Designing a nanobody against a putative head-tail connector protein

The target was a putative head-tail connector protein, possibly just one domain of it: MTSEQKKALLVTVKNHLRVTWDEEDEDLISMIDRAIAYFKSVTGADLDFTVEGQARQLLLERCRYVYNRSTEEFENNFRHEIINLQFRVAIDERRERLGKT

The starting nanobody, numbered sequentially rather than by an antibody scheme, was: QVQLVESGGGSVQAGGSLRLSCAASGNTSSIRTLGWFRQAPGKEREGVAALVKLVDFTYYADSVKGRFTVSLDNAKNTVYLQMNSLKPEDTALYYCAAALTGRILGILEPSLYNYWGQGTQVTVSA

Predicted starting complex, target first:
């Protein structure tokens, strides 16, 4: 993810959180980085959070739950969406491998 | 570091049942997937059953589907393999394994797994 893409993602996350001040930007960038790492661990893949879709929406919700100190509740509330993401990653990986051969 | 210790192996006649246990210790919060593997003499290690911890998703090899059930007790950090209707072909050294990823593709492949137990022997006589 480029510096410019990270910057655009920060703006999107701040809008989702309704944060209008800049004083938390470094902390929010760190939170975003940890959320990206979380979804890599859960799916086993590097996801594209720059396009609209399931991964981007789950990233925004993850950030909201972490920001509001509700981290433990995220997995309970988004269990179905997380498993759907895991399956979509598996389907896409299979198609990519078949397309290269 | 994660340590895995299997127990519950033994000898049983065909048609019988056994329940394997695998106690996980160490940094168990890093575990996303737990699997059971087996290796018969002269054969390659093969995946038997797996459970993705977060979403309670289970997957089974065709050879054991309907006969084996994997389950997890989160409070005890212990994964179980209930083996019913055992056949002589099920005779093998059974391994517990843990993966740090929730990746679905290749969930029964040994290369997905980072930590392994020492194994417990299951012997099924005709």

All structures, and all verdicts on whether binding rose, fell or held, came from computation rather than measurement.

The first variant changed the binder's R to I at position 32 in CDR1 and G to Y at position 102 in CDR3. Predicted affinity was far lower than for the starting design, our initial reference. R32 had hydrogen-bonded to target S41 and rested against S41 and V42, while G102 had bonded to both, backbone to backbone. The variant could not be placed reliably. Such a close backbone approach may leave no room for tyrosine, though either edit could have been responsible.

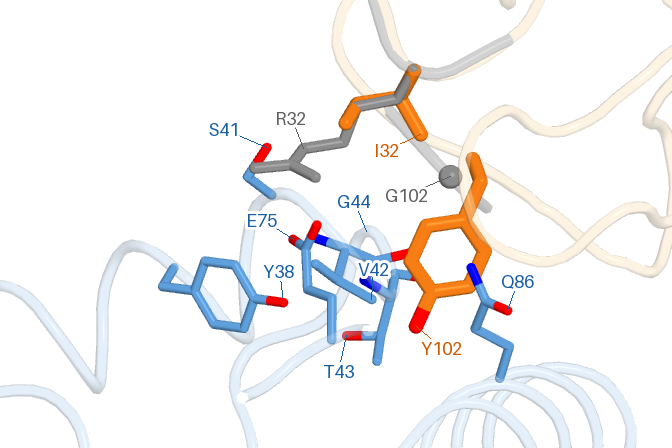
R to I at position 32 and G to Y at position 102, overlaid on the earlier pose near target S41 and V42, with old side chains gray, new ones orange and target residues blue. In every panel, a dashed line is a polar contact in that particular model; the text follows the consensus of the predictions, so the two can differ.

Next came L to I at position 105 in CDR3, and computed binding went down sharply. Leucine had lain against target A90, E93 and R97. Isoleucine kept the first two but touched R94 instead of R97, and the binder's I104 lost contact with A90. Branching nearer the backbone probably disturbed how both residues sat on this helix.

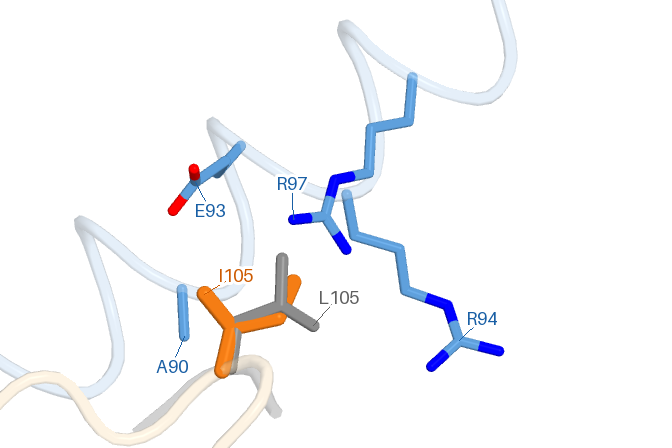
L to I at position 105, with target A90, E93, R94 and R97.

Changing R to W at position 32 was predicted to strengthen binding. Arginine's hydrogen bond to target S41 gave way to tryptophan packing against target Y38 and V42. Elsewhere, binder R103 reached target G44, and binder F57 left target I83. A broad aromatic ring plausibly covered the Y38 and V42 patch better than a flexible, charged chain. This variant became the reference.

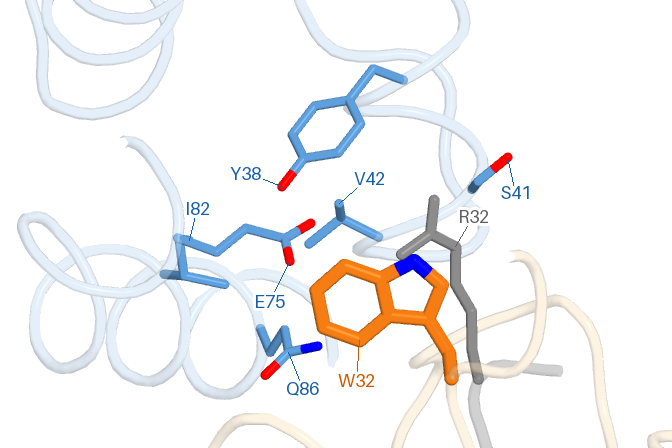
R to W at position 32, with target Y38, S41 and V42.

The following variant combined V to Y at position 52 in CDR2 with G to V at position 102. It was much less likely to bind, by the model. Binder V52 had only grazed target Q86, whereas G102 had made the backbone bonds to target S41 and V42. No dependable pose emerged. Crowding at 102 was again a reasonable suspect, but so was the bulky tyrosine at 52.

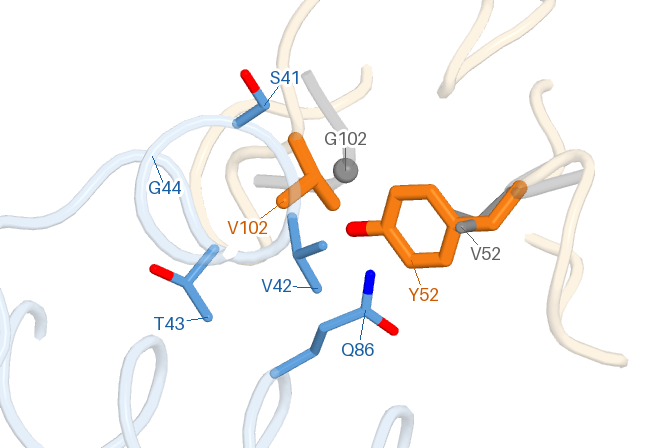
V to Y at position 52 and G to V at position 102, overlaid on the earlier pose near target S41, V42 and Q86.

Then we had W to K at position 32, with L to K at position 100 and L to S at position 112, both in CDR3. Predicted affinity was lower. K32 merely brushed target S41, giving up the packing on Y38 and V42, and binder T101 lost its hydrogen bond to the S41 backbone. Positions 100 and 112 made little or no contact before or after, so the missing ring seemed the likeliest cause.

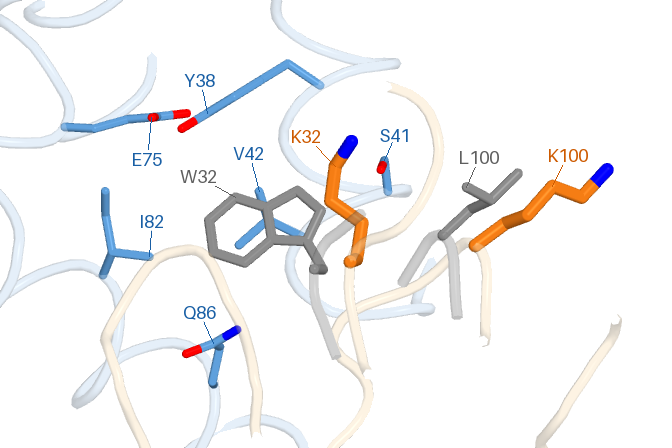
W to K at position 32 and L to K at position 100, with target Y38, S41 and V42.

On its own, W to I at position 32 was predicted to be harmful. Isoleucine touched target S41 but reached neither Y38 nor V42, and new CDR2 contacts with target I82 and I83 did not compensate. Being hydrophobic was apparently not enough here without tryptophan's size and flat face.

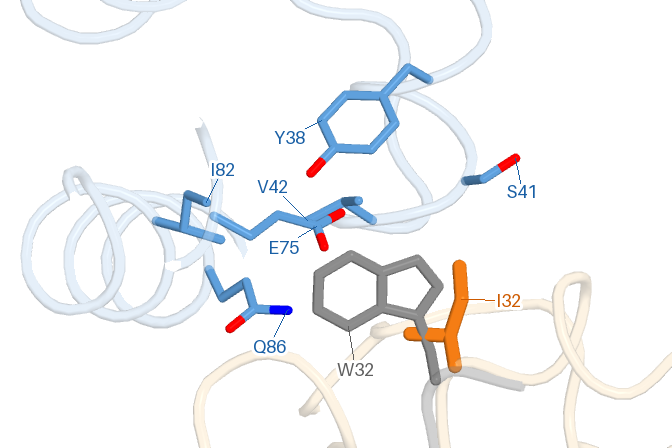
W to I at position 32, with target Y38, S41 and V42.

With T to I at position 28 in CDR1 and L to T at position 100, computed binding stayed about level. Neither residue at 28 engaged the target consistently, and both residues at 100 only skimmed target S41. These peripheral edits were not carried forward.

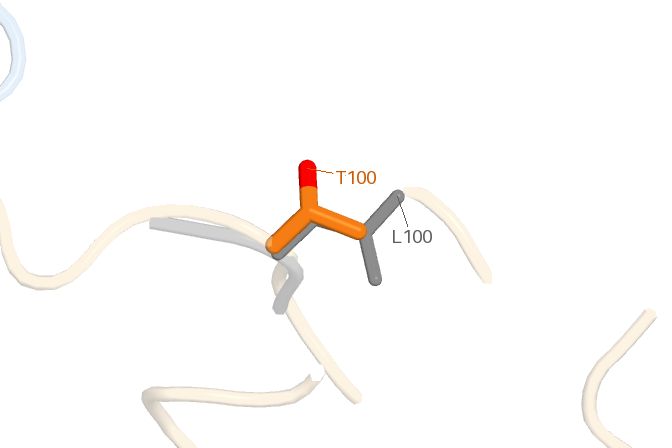
L to T at position 100, with no target residue near enough to be drawn.

Another variant brought together L to N at position 54 in CDR2, G to D at position 106 in CDR3 and L to S at position 112. Computed binding went up. Like leucine, N54 packed against target E75, but its amide also hydrogen-bonded to it, although the backbone bond to target R79 was absent in this model. Where glycine had made no lasting contact, D106 formed a salt bridge with target R97. S112 stayed clear of the target. Both new polar pairings made chemical sense, though their shares could not be separated. All three edits entered the reference.

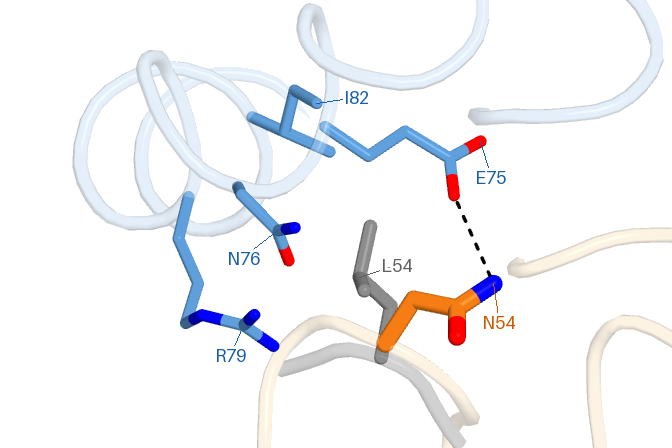
L to N at position 54, with target E75, R79 and I82.

A single edit, I to L at position 104 in CDR3, was predicted to weaken binding severely. Isoleucine had nestled against target Q86, F87 and A90, and with leucine the model could not settle on a pose. Since the two are isomers, this site appeared to depend on exact shape.

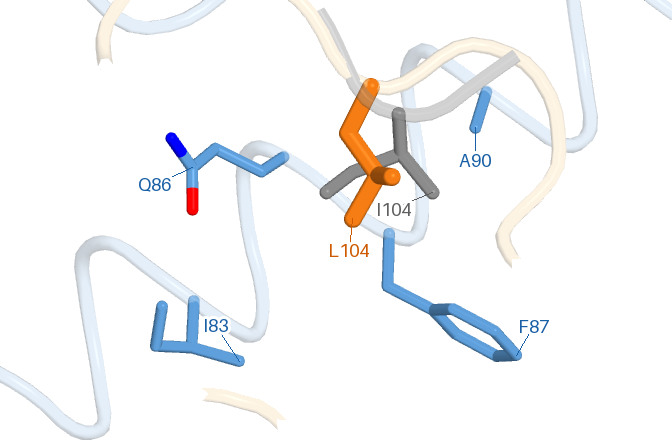
I to L at position 104, with target Q86, F87 and A90.

We then saw T to I at position 28, V to S at position 52 and L to T at position 100 together. Predicted affinity fell. Position 28 remained uninvolved, while 52 and 100 still only grazed target Q86 and S41, respectively, so the contacts offered no explanation. The edits at 28 and 100 had been predicted harmless on an earlier reference, which tentatively pointed to serine in this setting.

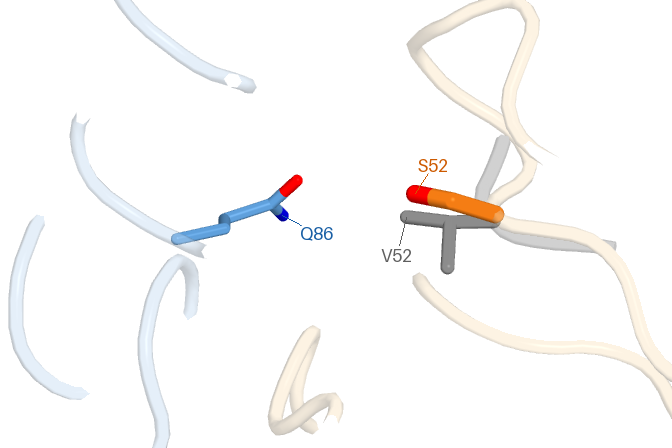
V to S at position 52, with target Q86.

The next combination was N to E at position 54, F to M at position 57 in CDR2 and I to N at position 104. The model rated it far less likely to bind and gave no trustworthy pose. In the reference, N54 had bonded to target E75, F57 had covered target I83 and F87, and I104 had also touched F87. Any edit could have hurt: glutamate might repel E75, methionine lacks a ring, and asparagine is polar for so hydrophobic a site.

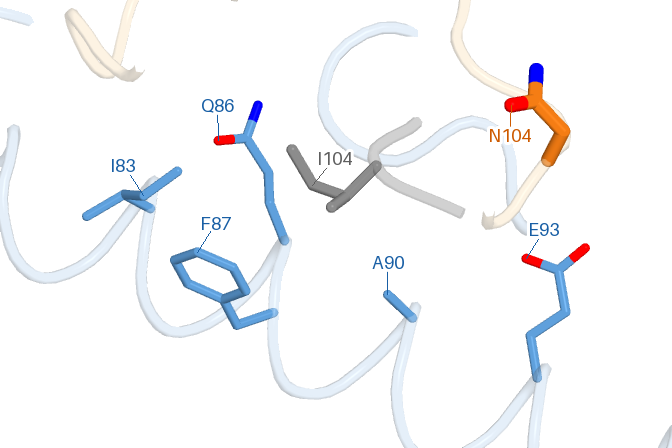
I to N at position 104, overlaid on the earlier pose near target Q86, F87 and A90.

Pairing V to S at position 52 with I to L at position 104 was predicted to be very harmful. The binder's light touch on target Q86 from 52, and its packing from 104, gave way to an uncertain pose. Leucine alone had done the same, and serine did not rescue it.

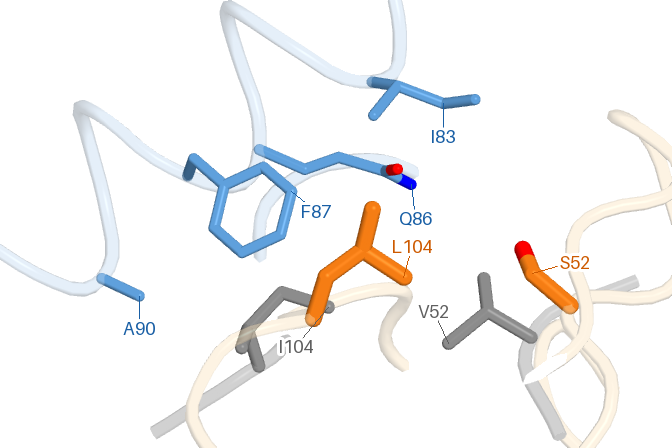
V to S at position 52 and I to L at position 104, with target Q86, F87 and A90.

For V to A at position 52 with I to V at position 104, computed binding dropped steeply, again without a reliable placement. Valine keeps isoleucine's branching but is one carbon shorter, so it may have underfilled the space by target Q86, F87 and A90. The accompanying alanine left that inference open.

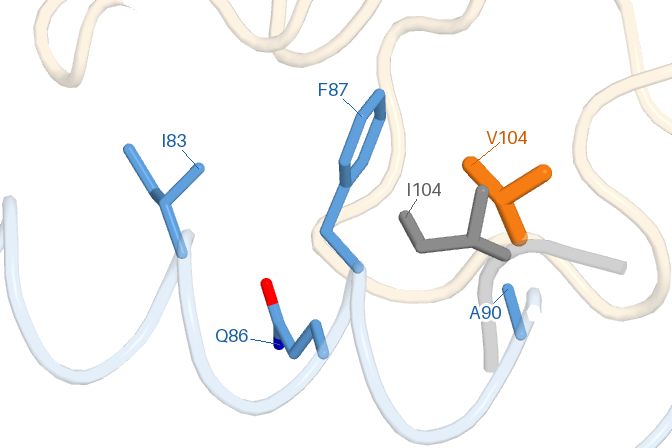
I to V at position 104, with target Q86, F87 and A90.

Then V to S at position 52 was joined by F to W at position 57, and predicted affinity was higher. S52 no longer touched target Q86. Phenylalanine had packed on target I83 and F87, while tryptophan kept I83 and hydrogen-bonded to Q86, which its ring NH allows. The smaller serine may have made room for that ring, but tryptophan was never tested alone. The pair was carried into the reference.

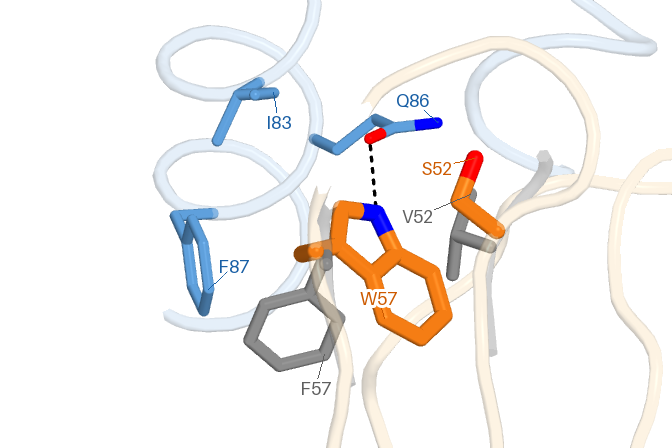
V to S at position 52 and F to W at position 57, with target I83, Q86 and F87.

Two neighbouring CDR2 edits, D to N at position 56 and W to D at position 57, made the design much less likely to bind, by the model. D56 had rested against target R79, and W57 had engaged target I83 and Q86. The new pose was unresolved. Removing a negative charge beside arginine and putting one beside hydrophobic I83 could each have contributed.

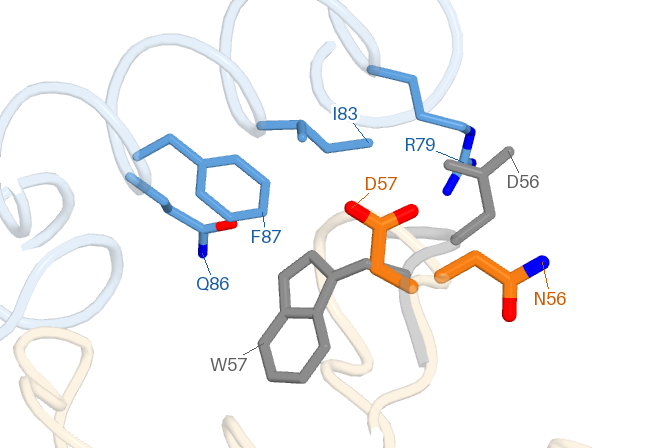
D to N at position 56 and W to D at position 57, overlaid on the earlier pose near target R79, I83 and Q86.

A further variant had W to R at position 32, N to V at position 54 and T to E at position 101 in CDR3. It was predicted to weaken binding greatly. In this reference, W32 had touched target Y38, S41, V42 and E75 and hydrogen-bonded to S41, and arginine retained only the S41 and V42 contacts. V54 still packed on E75 but lacked asparagine's side-chain bond to it and the backbone bond to target R79. E101 kept target G44 but lost S41, and binder W57 lost its bond to Q86. The cost may have been spread across all three loops.

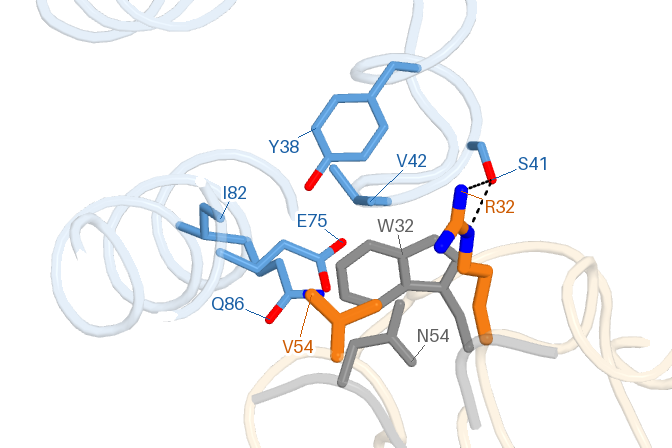
W to R at position 32 and N to V at position 54, with target Y38, S41, V42 and E75.

With V to I at position 55 in CDR2, predicted affinity was much lower. Both residues touched target R79, I82 and I83, but binder W32 now lost target E75 and binder W57 lost I83. The extra carbon may have nudged these neighbours out of a snug fit.

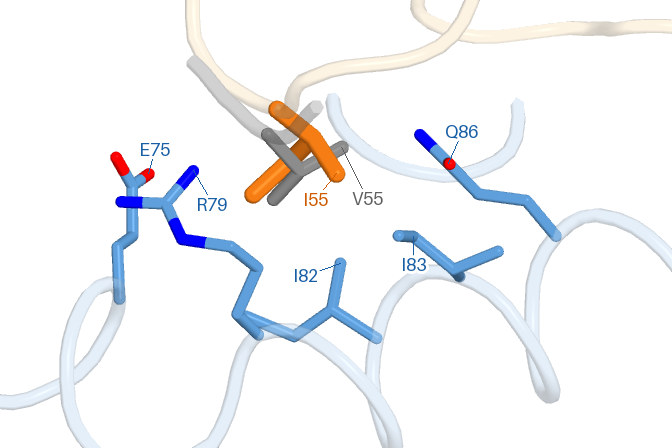
V to I at position 55, with target R79, I82 and I83.

The combination of N to D at position 54, V to W at position 55 and R to M at position 103 in CDR3 sent computed binding far down, with no credible pose. Aspartate might have repelled target E75, to which N54 had bonded, and tryptophan might have overfilled valine's place by target I82 and I83. Methionine removed a like charge near target R97 but also forfeited R103's salt bridge to target E93. These effects could not be told apart.

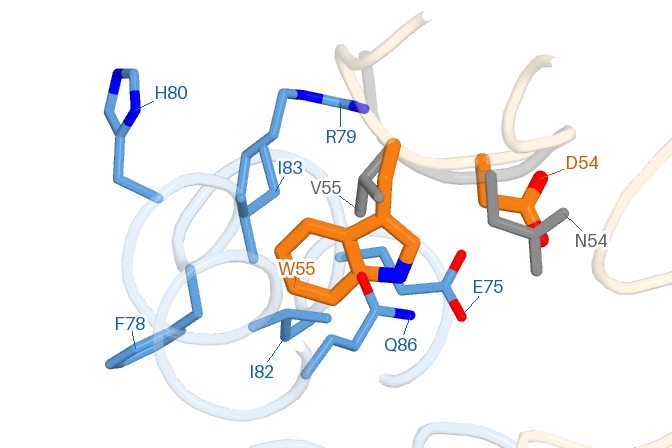
N to D at position 54 and V to W at position 55, overlaid on the earlier pose near target E75, R79, I82 and I83.

The best design overall was the reference carrying W32, S52, N54, W57, D106 and S112. It had a confidently modelled interface and far higher predicted affinity than the start. Its sequence was: QVQLVESGGGSVQAGGSLRLSCAASGNTSSIWTLGWFRQAPGKEREGVAALSKNVDWTYYADSVKGRFTVSLDNAKNTVYLQMNSLKPEDTALYYCAAALTGRILDILEPSSYNYWGQGTQVTVSA

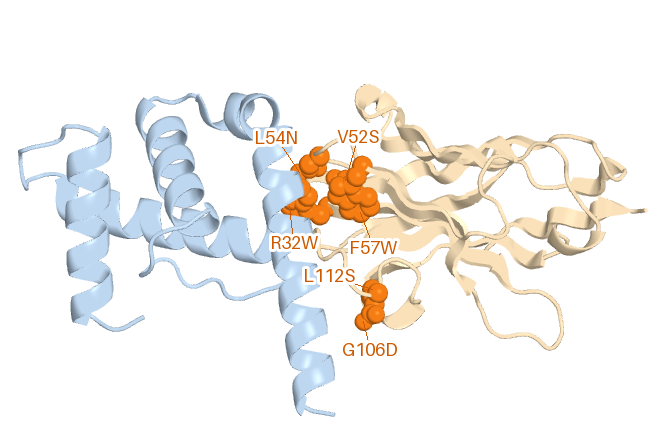
The whole final complex, with the target pale blue, the binder pale orange and side chains differing from the start as orange spheres.

So what did this target want? The predictions favored a large aromatic residue at binder position 32, over target Y38 and V42. In CDR2 they favored a neutral hydrogen-bonding residue at 54 facing target E75, a compact valine at 55 against target I82 and I83, and tryptophan at 57, paired with serine at 52, reaching target I83 and Q86. In CDR3 they favored G102 close to the target backbone at S41 and V42, precisely I104 and L105 along the target helix, and complementary charges, with binder R103 meeting target E93 and binder D106 meeting target R97.

The clearest things to avoid, by the model, were giving up the ring at 32 and making seemingly conservative swaps at 55, 104 or 105. Side chains at 102, acids at 54 or 57, and loss of the charges at 56 or 103 also looked unfavorable, though these were only tested alongside other edits.